How does a protein get a grip on a surface where charged, polar and greasy side chains sit side by side? Burying a charge costs energy unless a partner replaces the water around it, while a hydrocarbon surface asks for a close fit. That is the problem posed by the strands and loops of our target, the PLAT domain of human pancreatic lipase-related protein 2.

Here is the target: WRYKISVTLSGKEKVNGYIRIALYGSNENSKQYEIFKGSLKPDASHTCAIDVDFNVGKIQKVKFLWNKRGINLSEPKLGASQITVQSGEDGTEYNFCSSDTVEENVLQSLYPC

Our binder is a nanobody of 123 residues, and it starts as: QVQLQESGGGLVQPGGSLRLSCAASGFTFSSIDMYWVRQAPEKGLEWVSTISYKGGRIYYKDSVKGRFTVSRDNAKNTLYLQMNSLKPEDAAQYYCAKDSDDFGSPWRNEKSRGQGTQVTVSS

Folding the sequences together gives this model.
């Protein structure tokens, strides 16, 4: 089951690292998937397709995680301001929003908007 | 230590009503999304309802929409499921489950759900 994911980042400073998401649905929740690894810039968007072994069902929320990589002397906070998910099965598009930013390795939940 | 205790199950006729309760302790209930799931004899666990930690986002399995109402009282650390217009296919062991910091469906982890309460619907 293919899902097309777009993540728009938020925060105040760029950092090298990676971002991961998991889909939470009416049938089953997914594992985490890496969406992007590289320079994580506030307001940048990253698009990735993921293949899940099952239909998640109606997507009810998304969890977002980020980690820094390499040497970063600051303790930045990043978040996802918007995540879009398009189901390859039926073309359904979901939008999830948050105003939060979090430290690395802290799960952020995003809800429909 | 996480503890979840379901209650309020019983025997009802088709079209009847029950209210399930789930008493929670050992975690910050008001910061955690909660689930209702059920299991009929010789069947797998089936998701029924989700309610977000503040109660602002509520989801139902299609077959229970309009008949079931999930709610929570964060001051009492209690989750509720009001079940109206019960049908024979609703008969199952009902569990509440807390969300977790693990990925996947938390209700598949026995540590994230209670012992359950039985709902029986018979004419």
């Amino acid at each position: 089951w293919r899902y097309k994911i777009s993540v728009t980042l938020s925060g105040k400073e760029k950092v090298n690292g990676y971002i991961r998401i998991a889909l939470y649905g009416s049938n089953e929740n997914s594992k985490q998937y890496e969406i992007f690894k590289g320079s994580l810039k506030p307001d940048a968007s990253h698009t990735c397709a993921i293949d899940v072994d099952f239909n998640v069902g109606k997507i009810q929320k998304v969890k977002f995680l980020w980690n820094k990589r390499g040497i970063n002397l600051s303790e930045p906070k990043l978040g996802a301001s918007q995540i879009t998910v398009q189901s390859g099965e039926d073309g359904t598009e979901y939008n999830f929003c948050s105003s939060d930013t979090v430290e690395e390795n802290v799960l952020q939940s995003l809800y429909p908007c | 230590q996480v503890q979840l205790q379901e209650s309020g199950g019983g025997l009802v006729q088709p079209g009847g009503s029950l209210r399930l309760s789930c008493a929670a302790s050992g975690f910050t209930f008001s910061s955690i999304d909660m689930y209702w799931v059920r299991q009929a004899p010789e069947k797998g666990l089936e998701w029924v309802s989700t309610i977000s930690y503040k109660g602002g986002r509520i989801y139902y399995k299609d077959s229970v929409k309009g008949r079931f109402t999930v709610s929570r009282d964060n001051a009492k650390n209690t989750l509720y499921l009001q079940m109206n217009s019960l049908k024979p296919e609703d008969a199952a062991q009902y569990y509440c489950a807390k969300d977790s910091d693990d990925f996947g469906s938390p209700w598949r982890n026995e540590k994230s759900r209670g012992q359950g309460t039985q709902v029986t619907v018979s004419s």

Every structure and outcome I describe is a computed prediction, and nothing has been measured at the bench. I number each chain sequentially, without an antibody numbering scheme, and call the nanobody's binding loops CDR1, CDR2 and CDR3. Each step alters the best design so far. At first that is the starting design, which cannot be placed on the target with any confidence.

We begin with Y59L+D99F, in the binder's CDR2 and CDR3. It seems that this pair is inconsequential for predicted binding. Both positions become more hydrophobic, but the nanobody has no reliable placement before or after, so there are no contacts to interpret. We keep the starting design.

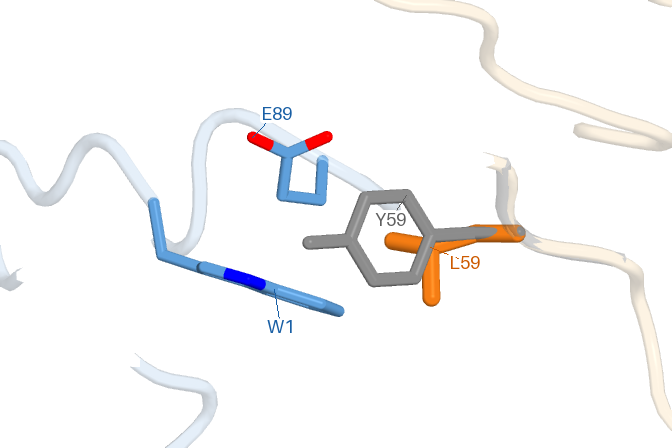
Y59L is shown near target W1 and E89, with the old binder laid onto the new pose and, as in all close-ups, the old side chain gray, the new one orange and target residues blue. The close-ups each come from a single predicted structure, whose polar contacts are dashed; only those that persist from model to model count as bonds in the text.

When D101P is introduced into CDR3, predicted binding holds steady at the same poor level. Proline removes a negative charge and restricts the backbone, yet the binder still finds no definite position on the target. The change is set aside.

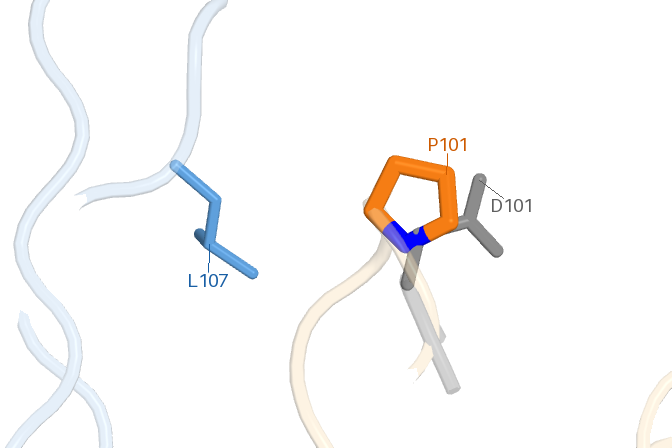
D101P is shown with target L107.

A note on R57M, in CDR2: modelled binding stays put. Here a long, positively charged side chain gives way to a flexible, neutral one, and the complex remains as uncertain as before. Removing this charge is apparently not enough, and we stay with the starting design.

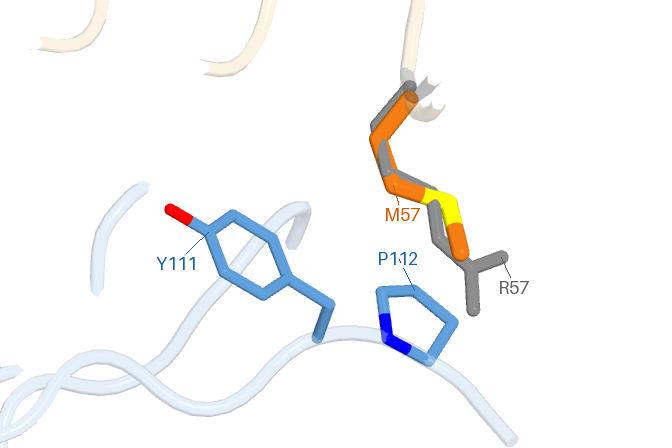
R57M is shown with target Y111 and P112.

Under R57Y+G104E, predicted affinity goes up by a large margin, and we now have an interface to read. In CDR2, Y57 rests against target Y111 and P112, while in CDR3 the backbone of E104 hydrogen-bonds to target Y24. An aromatic ring is a natural partner for tyrosine and proline rings, and replacing glycine may steady CDR3. Since the changes arrive together, I cannot credit either alone. Both are carried forward.

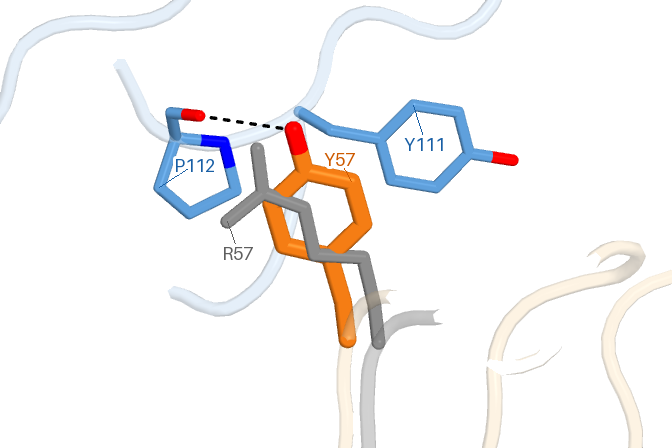
R57Y is shown with target Y111 and P112.

For R108L, in CDR3, the computed binding outlook is strongly negative. In the best design so far, R108 lies against E28 on a target loop and forms a salt bridge with it. Leucine offers hydrocarbon but no charge, and the binder's placement becomes unreliable. I infer that the charge pairing helps anchor it, and R108 stays.

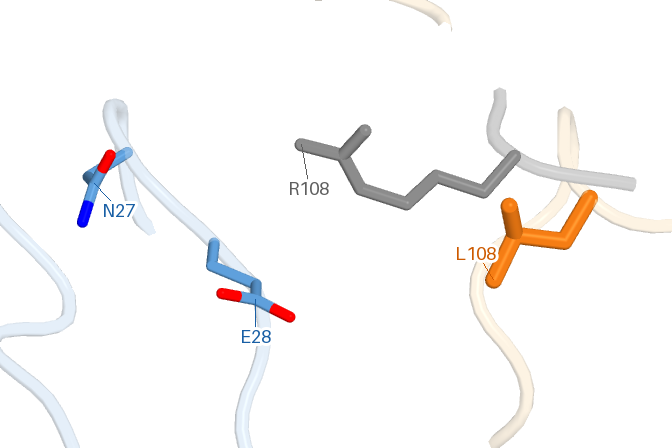
R108L is shown with target N27 and E28.

It seems that S105D, also in CDR3, is highly unfavorable to predicted binding. The binder's serine only brushes target E28 and N29, yet with aspartate there is no convincing complex. A plausible reason is repulsion between the new carboxylate and E28. Even a residue that makes little contact has to suit its neighbors, so we retain serine.

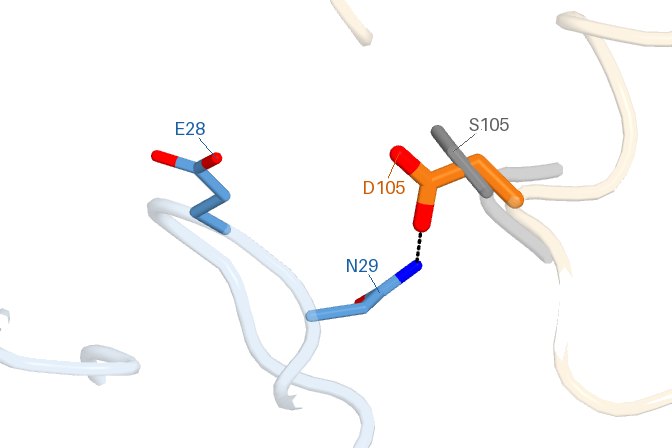
S105D is shown with target E28 and N29.

When D101N is introduced into the best design so far, predicted binding improves. This CDR3 residue just grazes target L107 both before and after, and the binder's S100 actually loses a hydrogen bond to target K63, so the contacts do not explain the gain. Perhaps a neutral amide is easier to accommodate near leucine than a charge is. We carry D101N forward with R57Y+G104E.

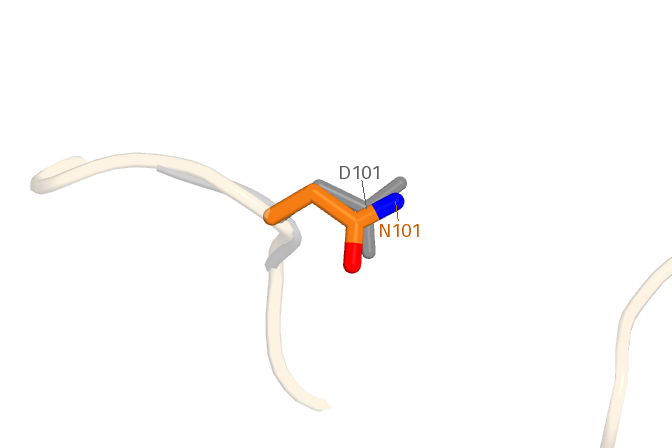
D101N is shown with no target residue close enough to be drawn.

A note on S105D, now tried with N101 in place: modelled binding again goes down sharply. The binder's serine makes only glancing contact with target N29, and aspartate leaves the complex poorly defined. Removing a negative charge elsewhere in CDR3 has not made room for one here, which suggests a local problem with the target's E28 loop. Serine remains.

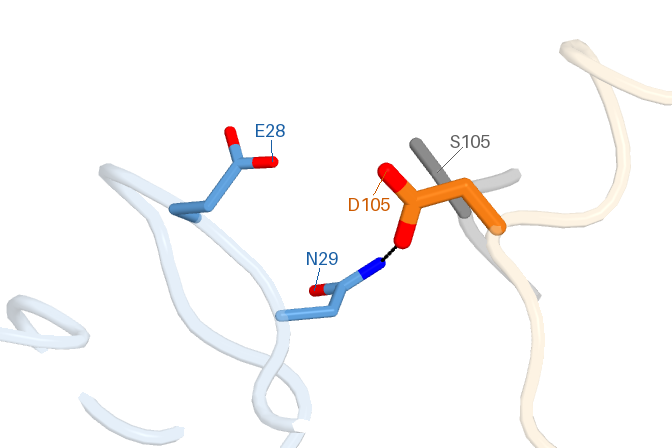
S105D is shown with target E28 and N29.

Under P106M, in CDR3, predicted affinity falls steeply. The binder's proline sits against target Y24. Methionine keeps that contact and adds a backbone hydrogen bond to target N29. Binder S105 also gains a hydrogen bond to N29, while the backbone of binder E104 loses its bond to Y24. These exchanges hardly account for so large a drop; proline's rigid ring may be holding the loop in a useful shape. We keep P106.

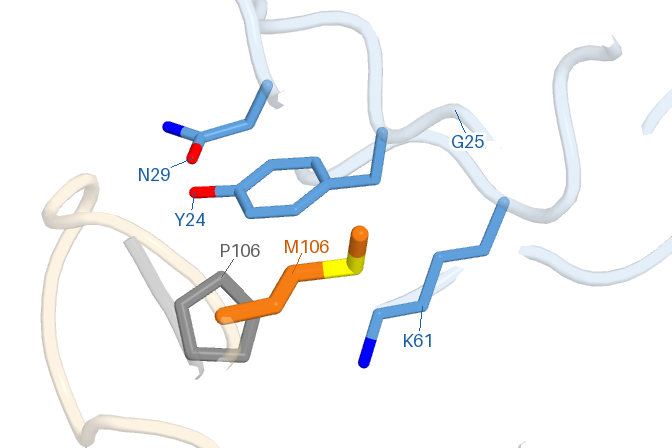
P106M is shown with target Y24, G25, N29 and K61.

For S100T, the predicted outlook for binding is very poor. S100, in CDR3, hydrogen-bonds through its backbone to target K63, and with threonine the binder has no trustworthy placement. Why should one added methyl group disturb a backbone contact? Threonine branches right beside the main chain, so it may crowd its neighbors or favor a different loop conformation. The change is dropped.

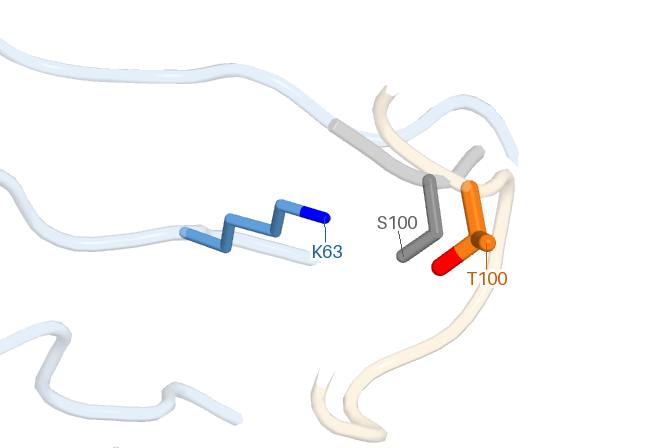
S100T is shown with target K63.

It seems that P106Y is strongly unfavorable to modelled binding. Where proline lies against target Y24, tyrosine lies against target E28 and N29. Elsewhere, the backbone of binder D102 trades its hydrogen bond to target K63 for one to Y24. Binder D33 loses its packing against target Y111, and binder Y35 its hydrogen bond to target K61. New contacts, from binder T50 to target Q60 and from the binder's S105 backbone to N29, apparently do not compensate. With both methionine and tyrosine faring badly, proline's compact, constrained shape probably matters, and it stays.

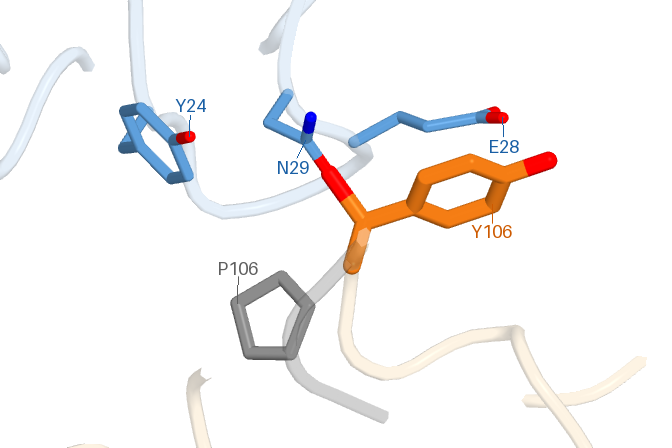
P106Y is shown with target Y24, E28 and N29.

When T50N+Y59S is introduced into CDR2, predicted binding declines slightly. Both positions face target Q60: T50 hydrogen-bonds to it, while Y59 leans against it and bonds to its backbone. Afterward, N50 scarcely reaches Q60, and S59 keeps the packing without the hydrogen bond. Binder S105 gains a hydrogen bond to target N29. The lost bonds to Q60 may explain the small cost, though I cannot divide it between the changes. Neither is kept.

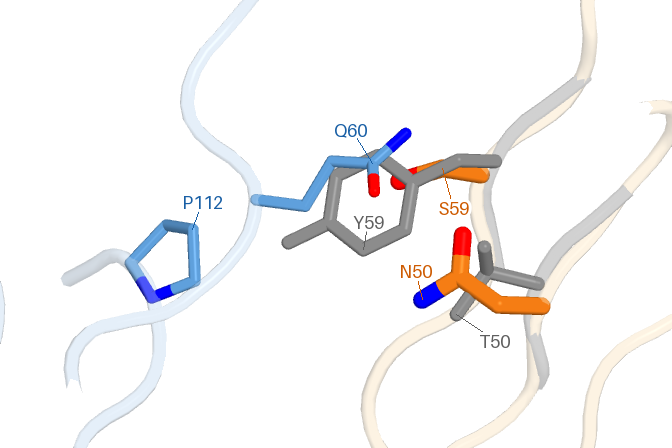
T50N+Y59S is shown with target Q60 and P112.

A note on D99S, in CDR3: computed binding goes down a long way. The binder's aspartate forms salt bridges with target K61 and K63, lysines that lie close together on a strand. Serine is shorter and neutral, and with it the nanobody no longer settles into a clear position. The likely lesson is that these lysines need a negative partner, so D99 remains.

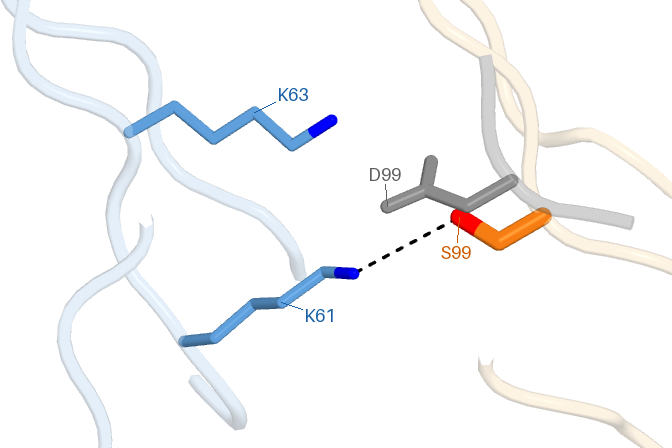
D99S is shown with target K61 and K63.

Under F103E, predicted affinity goes down. This CDR3 phenylalanine nestles among target I21, A22, Q32, K63, L65 and L107, with its backbone hydrogen-bonded to target Y24 and N29. Glutamate exchanges all of that for a salt bridge to target R20, and the whole binder shifts. Its Y35, Y59 and D99 now meet target Y24, Y111 and L107, respectively, but its D33 and W47 stop packing against target Y111 and S26, and its T50 loses the hydrogen bond to target Q60. A charge pair seems a poor substitute for covering this largely hydrophobic patch, and we discard the change.

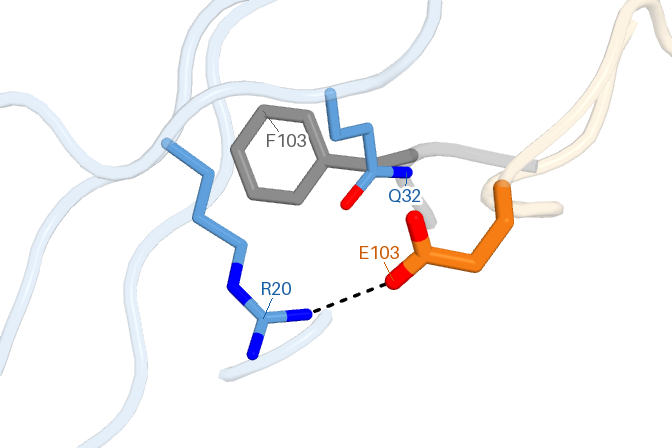
F103E is shown with target R20 and Q32, the old binder laid onto the new pose.

For F103W, the computed binding outlook is slightly positive. Tryptophan keeps the phenylalanine's packing partners and backbone hydrogen bonds, and it also reaches target R20. Binder T50 gains packing against target Q60, while the backbone of binder E104 loses its hydrogen bond to target Y24. The larger ring system probably covers the same patch a little more fully. F103W joins the best design so far.

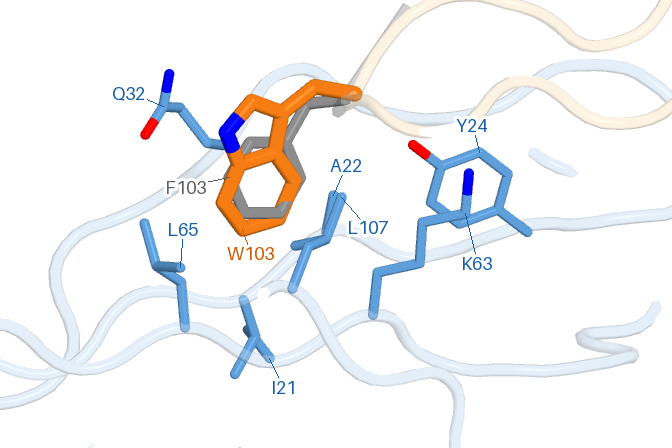
F103W is shown with target I21, A22, Y24, Q32, K63, L65 and L107.

It seems that D33V, in CDR1, is very unfavorable to predicted binding. The binder's aspartate forms a salt bridge with target K61, and it both touches and hydrogen-bonds to target Y111. Valine is similar in size, but its side chain can make neither polar interaction, and no dependable complex emerges. That points to the carboxylate as the important feature, and we keep D33.

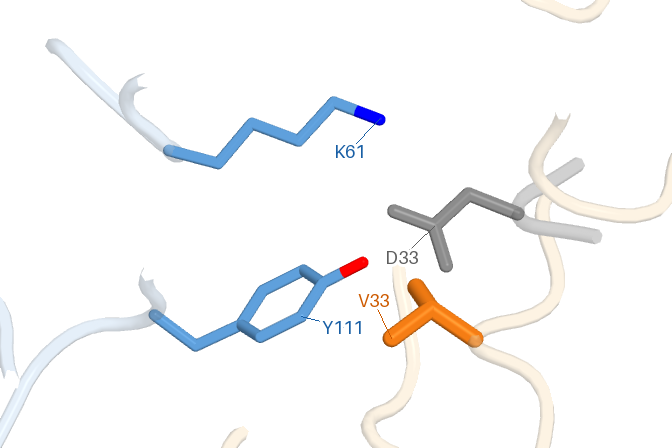
D33V is shown with target K61 and Y111.

The best design of the whole series therefore carries R57Y+D101N+F103W+G104E. It is predicted to bind far better than the start, and its interface is modelled with confidence.

Its sequence is: QVQLQESGGGLVQPGGSLRLSCAASGFTFSSIDMYWVRQAPEKGLEWVSTISYKGGYIYYKDSVKGRFTVSRDNAKNTLYLQMNSLKPEDAAQYYCAKDSNDWESPWRNEKSRGQGTQVTVSS

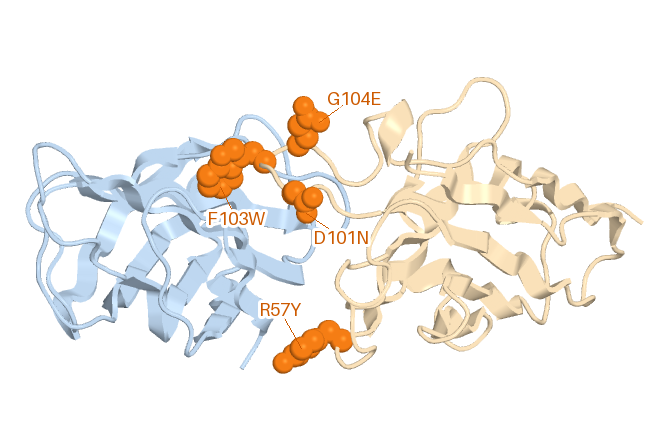
The whole final complex is shown with the target pale blue, the binder pale orange and the side chains that differ from the start as orange spheres.

So what does this target want from a binder? The predictions favor aromatic rings in two places. One is a large ring at binder position 103, tryptophan slightly ahead of phenylalanine, over the patch around target I21, A22 and L65. The other is at target Y111 and P112, where binder Y57 rests, with binder Y53 also against Y111, although the gain from Y57 is seen only together with E104.

They also favor matched charges: binder D33 and D99 facing the target's K61 and K63 patch, and binder R108 facing target E28. Binder T50 and Y59 appear to add modest support through hydrogen bonds to target Q60. In the modelled framework, W47 lies against target S26 and Q60, and D62 pairs with target K58, though neither position is varied here.

Within CDR3, the predictions prefer serine at 100 and 105, neutral asparagine at 101 and proline at 106. What they advise against is stripping the charge from binder positions 33, 99 or 108, placing an acid at 103 or 105, and adding bulk at 100 or 106, where the shape of the loop may matter as much as the contacts it makes.